The target is a bacterial cupin type-2 domain-containing protein, and the binder is a nanobody of 112 residues. All structures and binding outcomes described here were computed, and none was measured in an assay.

Target sequence: MSHKTDAVLLQPSQMKERIPGPGGERFHIGLLRGELQVELYVPENEDLQKPHSRDECYVVIQGSGRFVMGDQIVPFEAGDFLFVPAGMEHRFIDFGDRLEAWVIFYGPEGGG

Starting nanobody: EVQLVESGGGLVQAGGSLRLSCVASGIIIEDDSMAWYRQPPGNERDWVATIEKEKLKYADSVKGRFTVSRDNAKNTLYLQMNSLEPEDTATYYCWDNYVRIWGQGTLVTVSS

Predicted complex (target, then binder):
């Protein structure tokens, strides 16, 4: 986990070695810098996340299924980009055991 | 606004005890996976303990000395720290695994 000002390369294969985290977490934080937090997210069975206080993006690395965003449910596949504004209910559903995604939290509490 | 606010830190002699509190507002933490982390001076943020429903997990370095718990009526997470050692000196952070939010931290200093 880097907290320095240096440039960094984050590789999913290396980050997955830290998942599950020590408390059973299905994510690993690879970068914390100011208002930017980058994670690799590898949910298993169910995605139990709740609305977050900041805007966030997902970049699907692999896997497919459906994604709840507010009152909509949309299909997704690897390579897709998902944006979720602060406070919106969201979660992955109907996905297999190969779902991996970058999660990027950015900006102020409450969103932009 | 969603917030986690830690309190209860301070200066304590080795062998002493402290109880940290983390009060949540803007979310209900009853069913969430909640954790305590700590960041020793000049070091990275380390996992301490996790509570998920009735399941409790602890870092080896704190097992038998620290207890995580929550009071759902007060929407508060606790960390009871007994038999404190100088190596426990750190800023302690509350974390909600589902909402992905950090508290601002409370400093614990254990003097010999």
């Amino acid at each position: 986990m880097s907290h320095k000002t240096d440039a960094v390369l984050l590789q999913p294969s290396q980050m997955k070695e830290r998942i599950p985290g020590p408390g059973g977490e299905r994510f690993h934080i690879g970068l914390l810098r100011g208002e930017l937090q980058v994670e690799l997210y590898v949910p298993e069975n169910e995605d139990l996340q709740k609305p977050h206080s900041r805007d966030e993006c997902y970049v699907v690395i692999q896997g497919s299924g459906r994604f709840v965003m507010g009152d909509q449910i949309v299909p997704f596949e690897a390579g897709d980009f998902l944006f979720v504004p602060a406070g919106m209910e969201h979660r992955f559903i109907d996905f297999g055991d190969r779902l991996e995604a970058w999660v990027i939290f950015y900006g102020p509490e409450g969103g932009g | 606004e969603v917030q986690l606010v830690e309190s209860g830190g301070g200066l304590v002699q080795a062998g002493g005890s402290l109880r940290l509190s983390c009060v949540a507002s803007g979310i209900i933490i009853e069913d969430d996976s909640m954790a305590w982390y700590r960041q020793p001076p000049g070091n990275e943020r380390d996992w301490v303990a996790t509570i998920e429903k009735e399941k409790l997990k602890y870092a080896d370095s704190v097992k038998g000395r620290f207890t995580v718990s929550r009071d759902n009526a007060k929407n508060t997470l606790y960390l009871q720290m007994n038999s404190l050692e100088p190596e426990d000196t750190a800023t302690y952070y509350c974390w909600d695994n589902y909402v992905r939010i950090w508290g601002q931290g409370t400093l614990v200093t254990v003097s010999s």

The site on the target combined strand residues, including F27, E39 and F105, with loops bearing P22, G23 and E25 on one hand and K50, H52 and S53 on the other. Both chains are numbered sequentially, without an antibody numbering scheme. Each round made substitutions in the current lead, initially the starting nanobody, and was judged against it.

Round 1 combined D32Q in CDR1 with V99N in CDR3. Both original residues lay against target K50, and D32 formed a salt bridge with it. Predicted affinity fell, and the variant had no reliable pose. Losing the charge pair or the valine's nonpolar contact may have been responsible, but the two could not be separated.

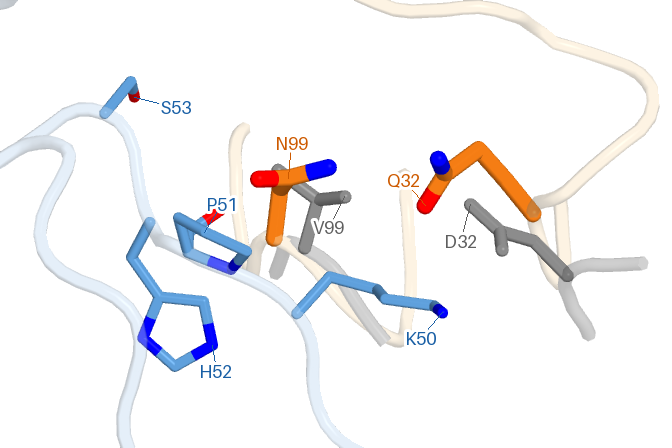
D32Q+V99N near target K50, P51, H52 and S53, with old side chains gray, new ones orange and target residues blue. In every panel, a dashed line is a polar contact in that particular model; the description keeps to bonds found in a majority of the models.

Round 2 tried Y98H in CDR3. The tyrosine rested on target L48, Q49 and K50, with backbone hydrogen bonds to K50 and H52. The modelled interaction got weaker, with no dependable placement. In this setting, the smaller ring probably covered that loop less well.

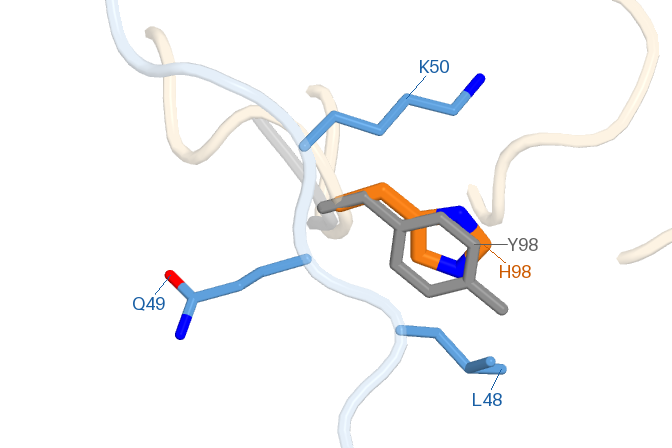
Y98H beside target L48, Q49 and K50.

In round 3, I101Q replaced a CDR3 isoleucine that only grazed target S53 and E109. The predicted effect was positive, and the variant became the current lead. Glutamine hydrogen-bonded to target S53, including its backbone, so an amide seemed to suit this polar spot better than a hydrocarbon. Binder R100 also gained a salt bridge with target E56.

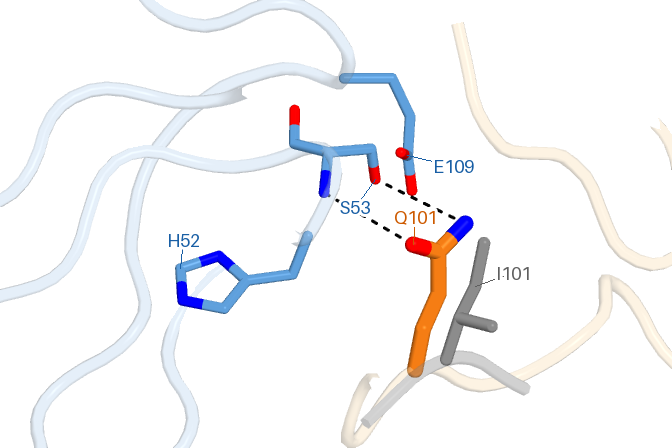
I101Q with target H52, S53 and E109.

Round 4 tested Y98D, removing the ring that lay along target L48 and K50. Predicted affinity fell sharply, and no trustworthy pose emerged. On this lead, a short acid apparently could not replace the aromatic packing.

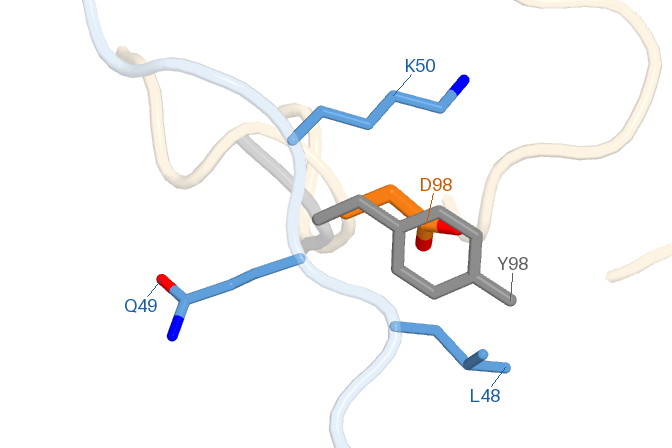
Y98D next to target L48, Q49 and K50.

Round 5 made S33G+T50V+Y98D. Binder S33 in CDR1 had no lasting contact, T50 in CDR2 touched target G23, and Y98 still met target L48 and K50. Predicted affinity rose, and all three were carried forward. Binder V50 and K57 now lay against target P22, N97 packed against target E25, and D98 touched target K50, while G33 had no stable partner. Valine plausibly suited the nonpolar proline ring. Since Y98D alone had been damaging, its effect evidently depended on one or both companions.

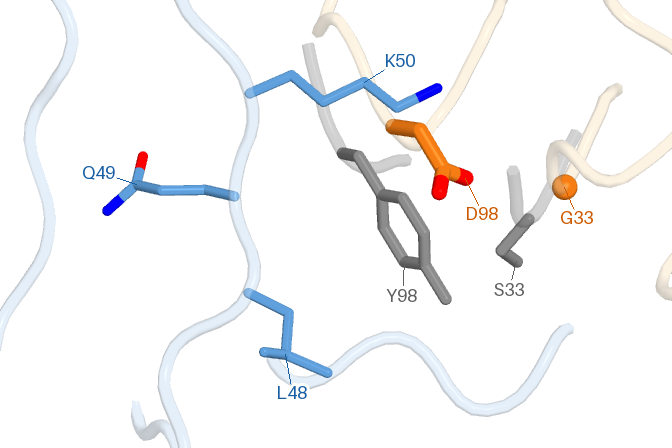
S33G and Y98D, shown with target L48, Q49 and K50.

Round 6 introduced K57W in CDR2, where the lysine leaned on target P22. The change was expected to reduce affinity. Tryptophan covered target P22 and G23 and hydrogen-bonded to the P22 backbone, and binder D46 gained a salt bridge with target R18. Binder N97 lost its packing against target E25, but the contacts did not clearly explain the decline.

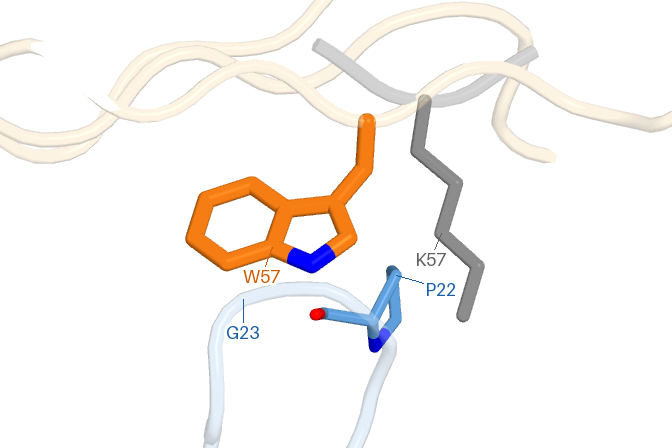
K57W at target P22 and G23.

Round 7 brought together D32H+N97D+R100F. Binder D32 paired with target K50. In CDR3, N97 hydrogen-bonded to target E25 and touched F27, while R100 lay against target F27, H52 and F105 and formed a salt bridge with E39. The modelled interaction became much weaker, and its geometry was uncertain. Likely costs included losing the charge that met E39 and placing an acid beside E25.

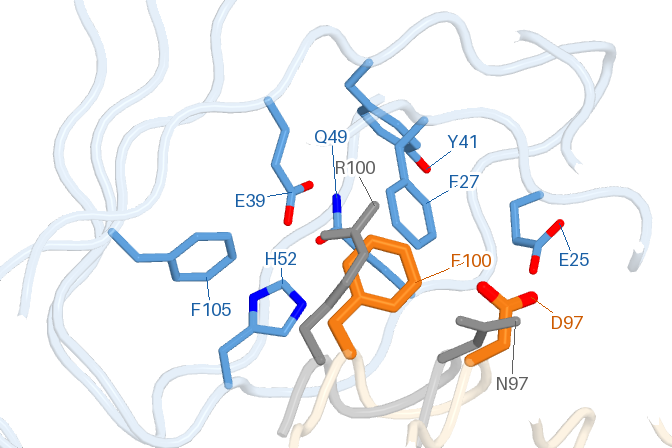
N97D and R100F among target E25, F27, E39, H52 and F105.

Round 8 was N97D+D98F+Q101I, all in CDR3. The outgoing residues contacted target E25 and F27, K50, and S53, respectively. The predicted effect was strongly negative, with no credible pose. Aspartate may have repelled E25, and isoleucine reversed the gain of round 3, though neither was isolated here.

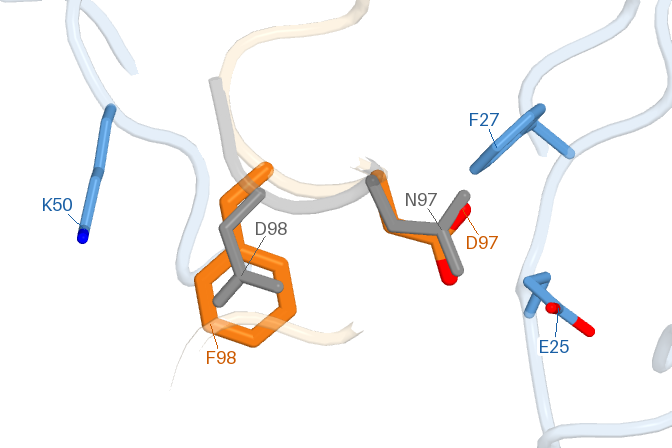
N97D and D98F with target E25, F27 and K50.

In round 9, V50S+D98E+R100L altered the residues touching target P22, K50, and E39 with its aromatic neighbors. Predicted affinity dropped steeply, and the binder could not be placed reliably. Leucine could not pair with E39, and serine offered the proline less nonpolar surface, so either could have contributed.

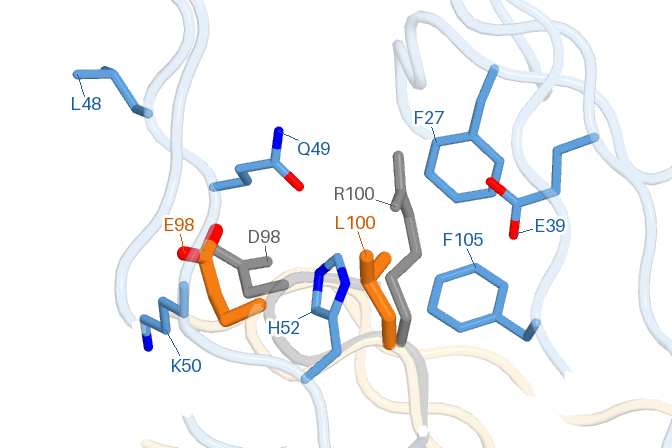
D98E and R100L, laid onto the earlier design's pose, near target F27, E39, K50, H52 and F105.

Round 10 made V99M, at the CDR3 valine resting on target K50. This was expected to enhance affinity, and it joined the current lead. Methionine kept that contact, and binder R100 gained a hydrogen bond to target H52. A longer, flexible nonpolar chain may have fitted the lysine's hydrocarbon stem better.

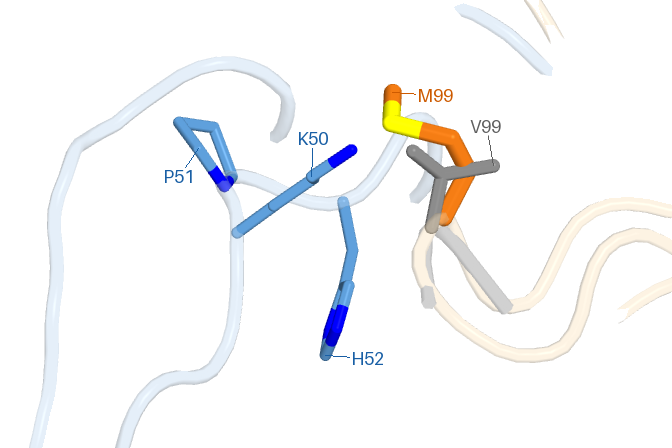
V99M beside target K50, P51 and H52.

Round 11 tested D32S+G33S+K57W. Binder D32 held its salt bridge with target K50, G33 had no persistent contact, and K57 touched target P22. The modelled interaction got stronger, and the set was kept. S32 had no regular partner and S33 merely brushed target E25. W57 again covered target P22 and G23 and bonded to the P22 backbone, while binder D46 paired with target R18 and W102 reached target I29. The K50 salt bridge was thus dispensable here. Because K57W alone had lowered predicted affinity, the gain probably depended on the CDR1 changes or the M99 now present.

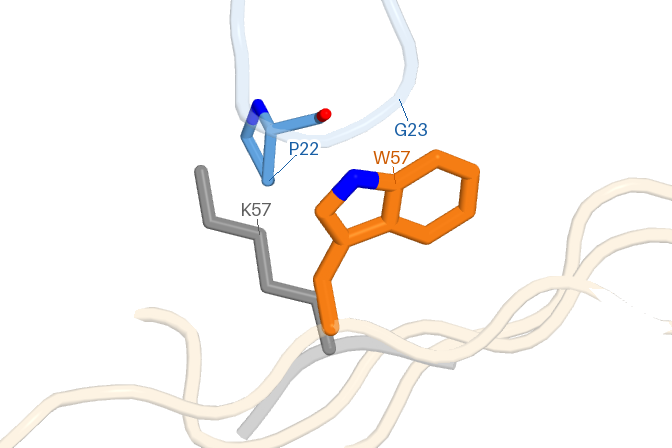
K57W against target P22 and G23.

Round 12 tried R100S, replacing the arginine that paired with target E39 amid F27, H52 and F105. Predicted affinity fell by a wide margin, leaving no convincing pose. This single substitution showed the position's importance, most likely because serine had neither the charge nor the reach.

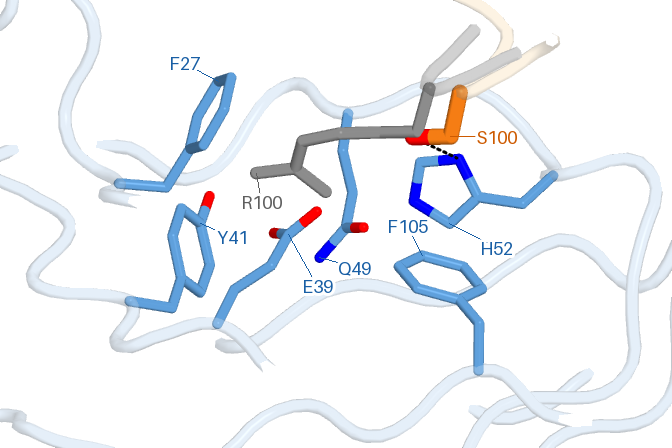
R100S facing target F27, E39, H52 and F105.

Round 13 applied W95H+N97P+R100H to CDR3. W95 sat on target F27 and I29, N97 bonded to target E25, and R100 paired with target E39. The predicted effect was heavily negative, and the placement was unreliable. Histidine is smaller than tryptophan and mostly uncharged, and proline has no side-chain donor, so all three contacts were plausibly compromised.

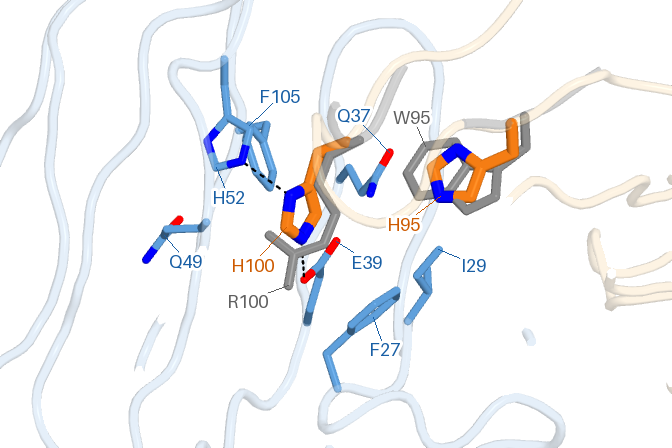
W95H and R100H near target F27, I29, E39, H52 and F105.

Round 14 paired S33Y+N97F. The serine just reached target E25, while the asparagine hydrogen-bonded to it and touched target F27. The pair was expected to reduce affinity greatly. Y33 hydrogen-bonded to target E25 and the G23 backbone, and F97 packed against E25 and F27 without the asparagine's bond. Two large rings may have crowded this loop despite the added contacts.

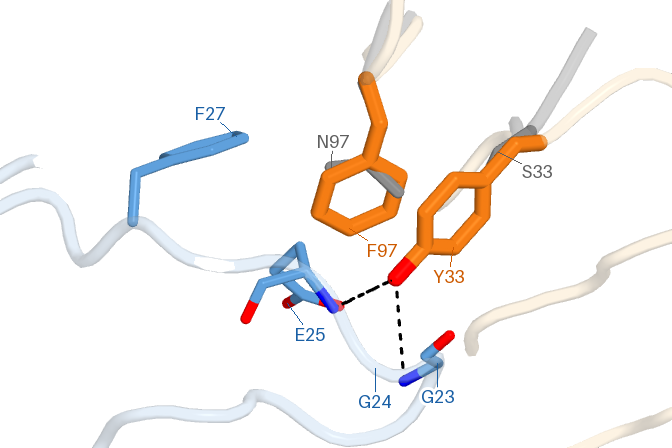
S33Y+N97F alongside target G23, G24, E25 and F27.

Round 15 made V50L+N97Q+R100N, at residues contacting target P22, E25 and E39, respectively. The modelled interaction weakened greatly, with no well-defined pose. Losing the positive charge at binder position 100 could have been enough, so little could be concluded about the two conservative substitutions.

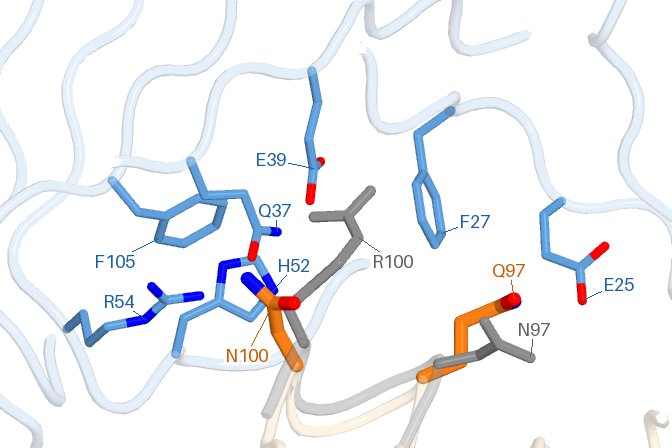
N97Q and R100N, superimposed on the earlier design's pose, with target E25, F27, E39, H52 and F105.

Round 16 combined E52I+N97K. Binder E52 in CDR2 skimmed target G23, and N97 held its hydrogen bond to target E25. Predicted affinity fell a long way. I52 remained peripheral, and salt bridges formed from binder K97 to target E25 and from binder D98 to target K50. However, W57 lost its hydrogen bond to target P22, M99 its packing on target K50, and Q101 its bond to target S53. The longer lysine may have displaced the binder, although its effect was not isolated.

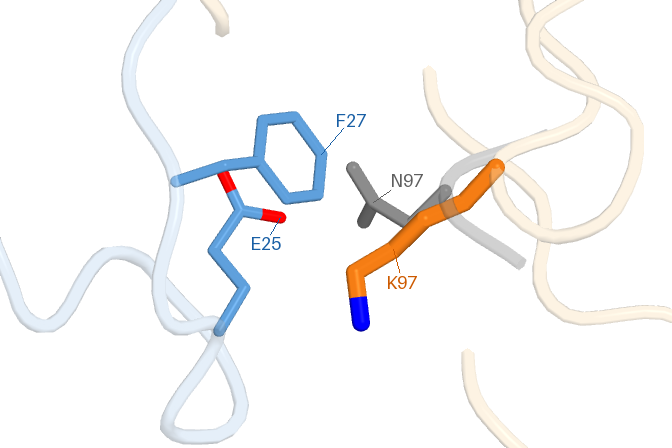
N97K with target E25 and F27.

Round 17 tested E52K+R100K. Binder E52 had only its slight contact with target G23, while R100 paired with target E39 among the aromatic rings. The predicted effect was positive, and both were retained. K100 preserved the salt bridge and the packing against target F27, H52 and F105, suggesting that a long, positive side chain was what mattered. K52 hardly contacted the target, and binder S33 gained a hydrogen bond to target E25. The contacts did not reveal which substitution brought the gain.

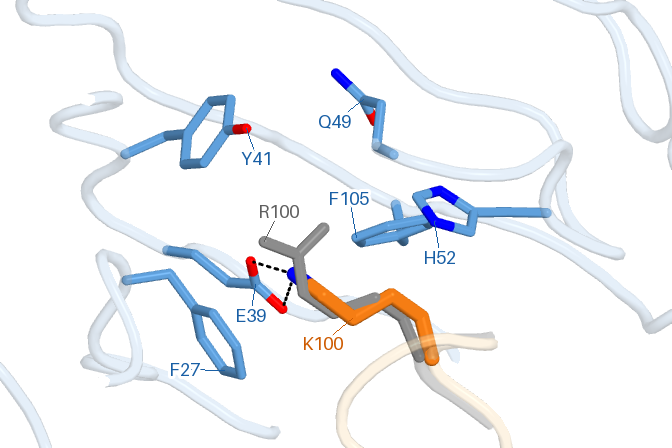
R100K among target F27, E39, H52 and F105.

The round 17 design was the best overall, with a confidently modelled interface and far higher predicted affinity than the start. It carried D32S+T50V+E52K+K57W+Y98D+V99M+R100K+I101Q, with position 33 back to serine.

Final nanobody: EVQLVESGGGLVQAGGSLRLSCVASGIIIEDSSMAWYRQPPGNERDWVAVIKKEKLWYADSVKGRFTVSRDNAKNTLYLQMNSLEPEDTATYYCWDNDMKQWGQGTLVTVSS

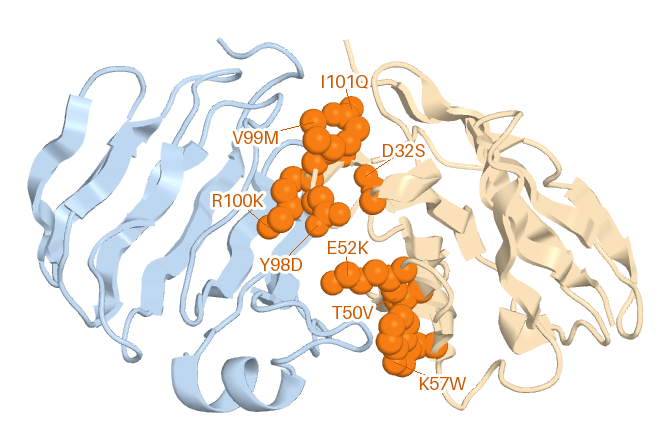
The whole final complex, with the target pale blue, the binder pale orange and side chains differing from the start as orange spheres.

Against this target, the predictions favored an interface centered on CDR3. Binder position 100 called for lysine or arginine, to reach target E39 past F27, H52 and F105. Glutamine suited position 101, bonding to target S53 and E109, and methionine suited position 99, against target K50. The best design kept W95 on target F27 and I29 and N97 at target E25. Every variant replacing either had lower predicted affinity, though always with other substitutions present.

Around that core, the models favored nonpolar cover for target P22 from binder W47, V50 and W57, and a small hydrogen-bonding residue at position 33. Framework residues extended the interface, with D46 meeting target R18 and W102 meeting target I29, L32 and Q37. W57 and D98 were accepted only in combinations, so neither should be assumed to help alone. The predictions argued against an uncharged residue at position 100, an acid at 97, large rings at both 33 and 97, and treating extra contacts as proof of a better design.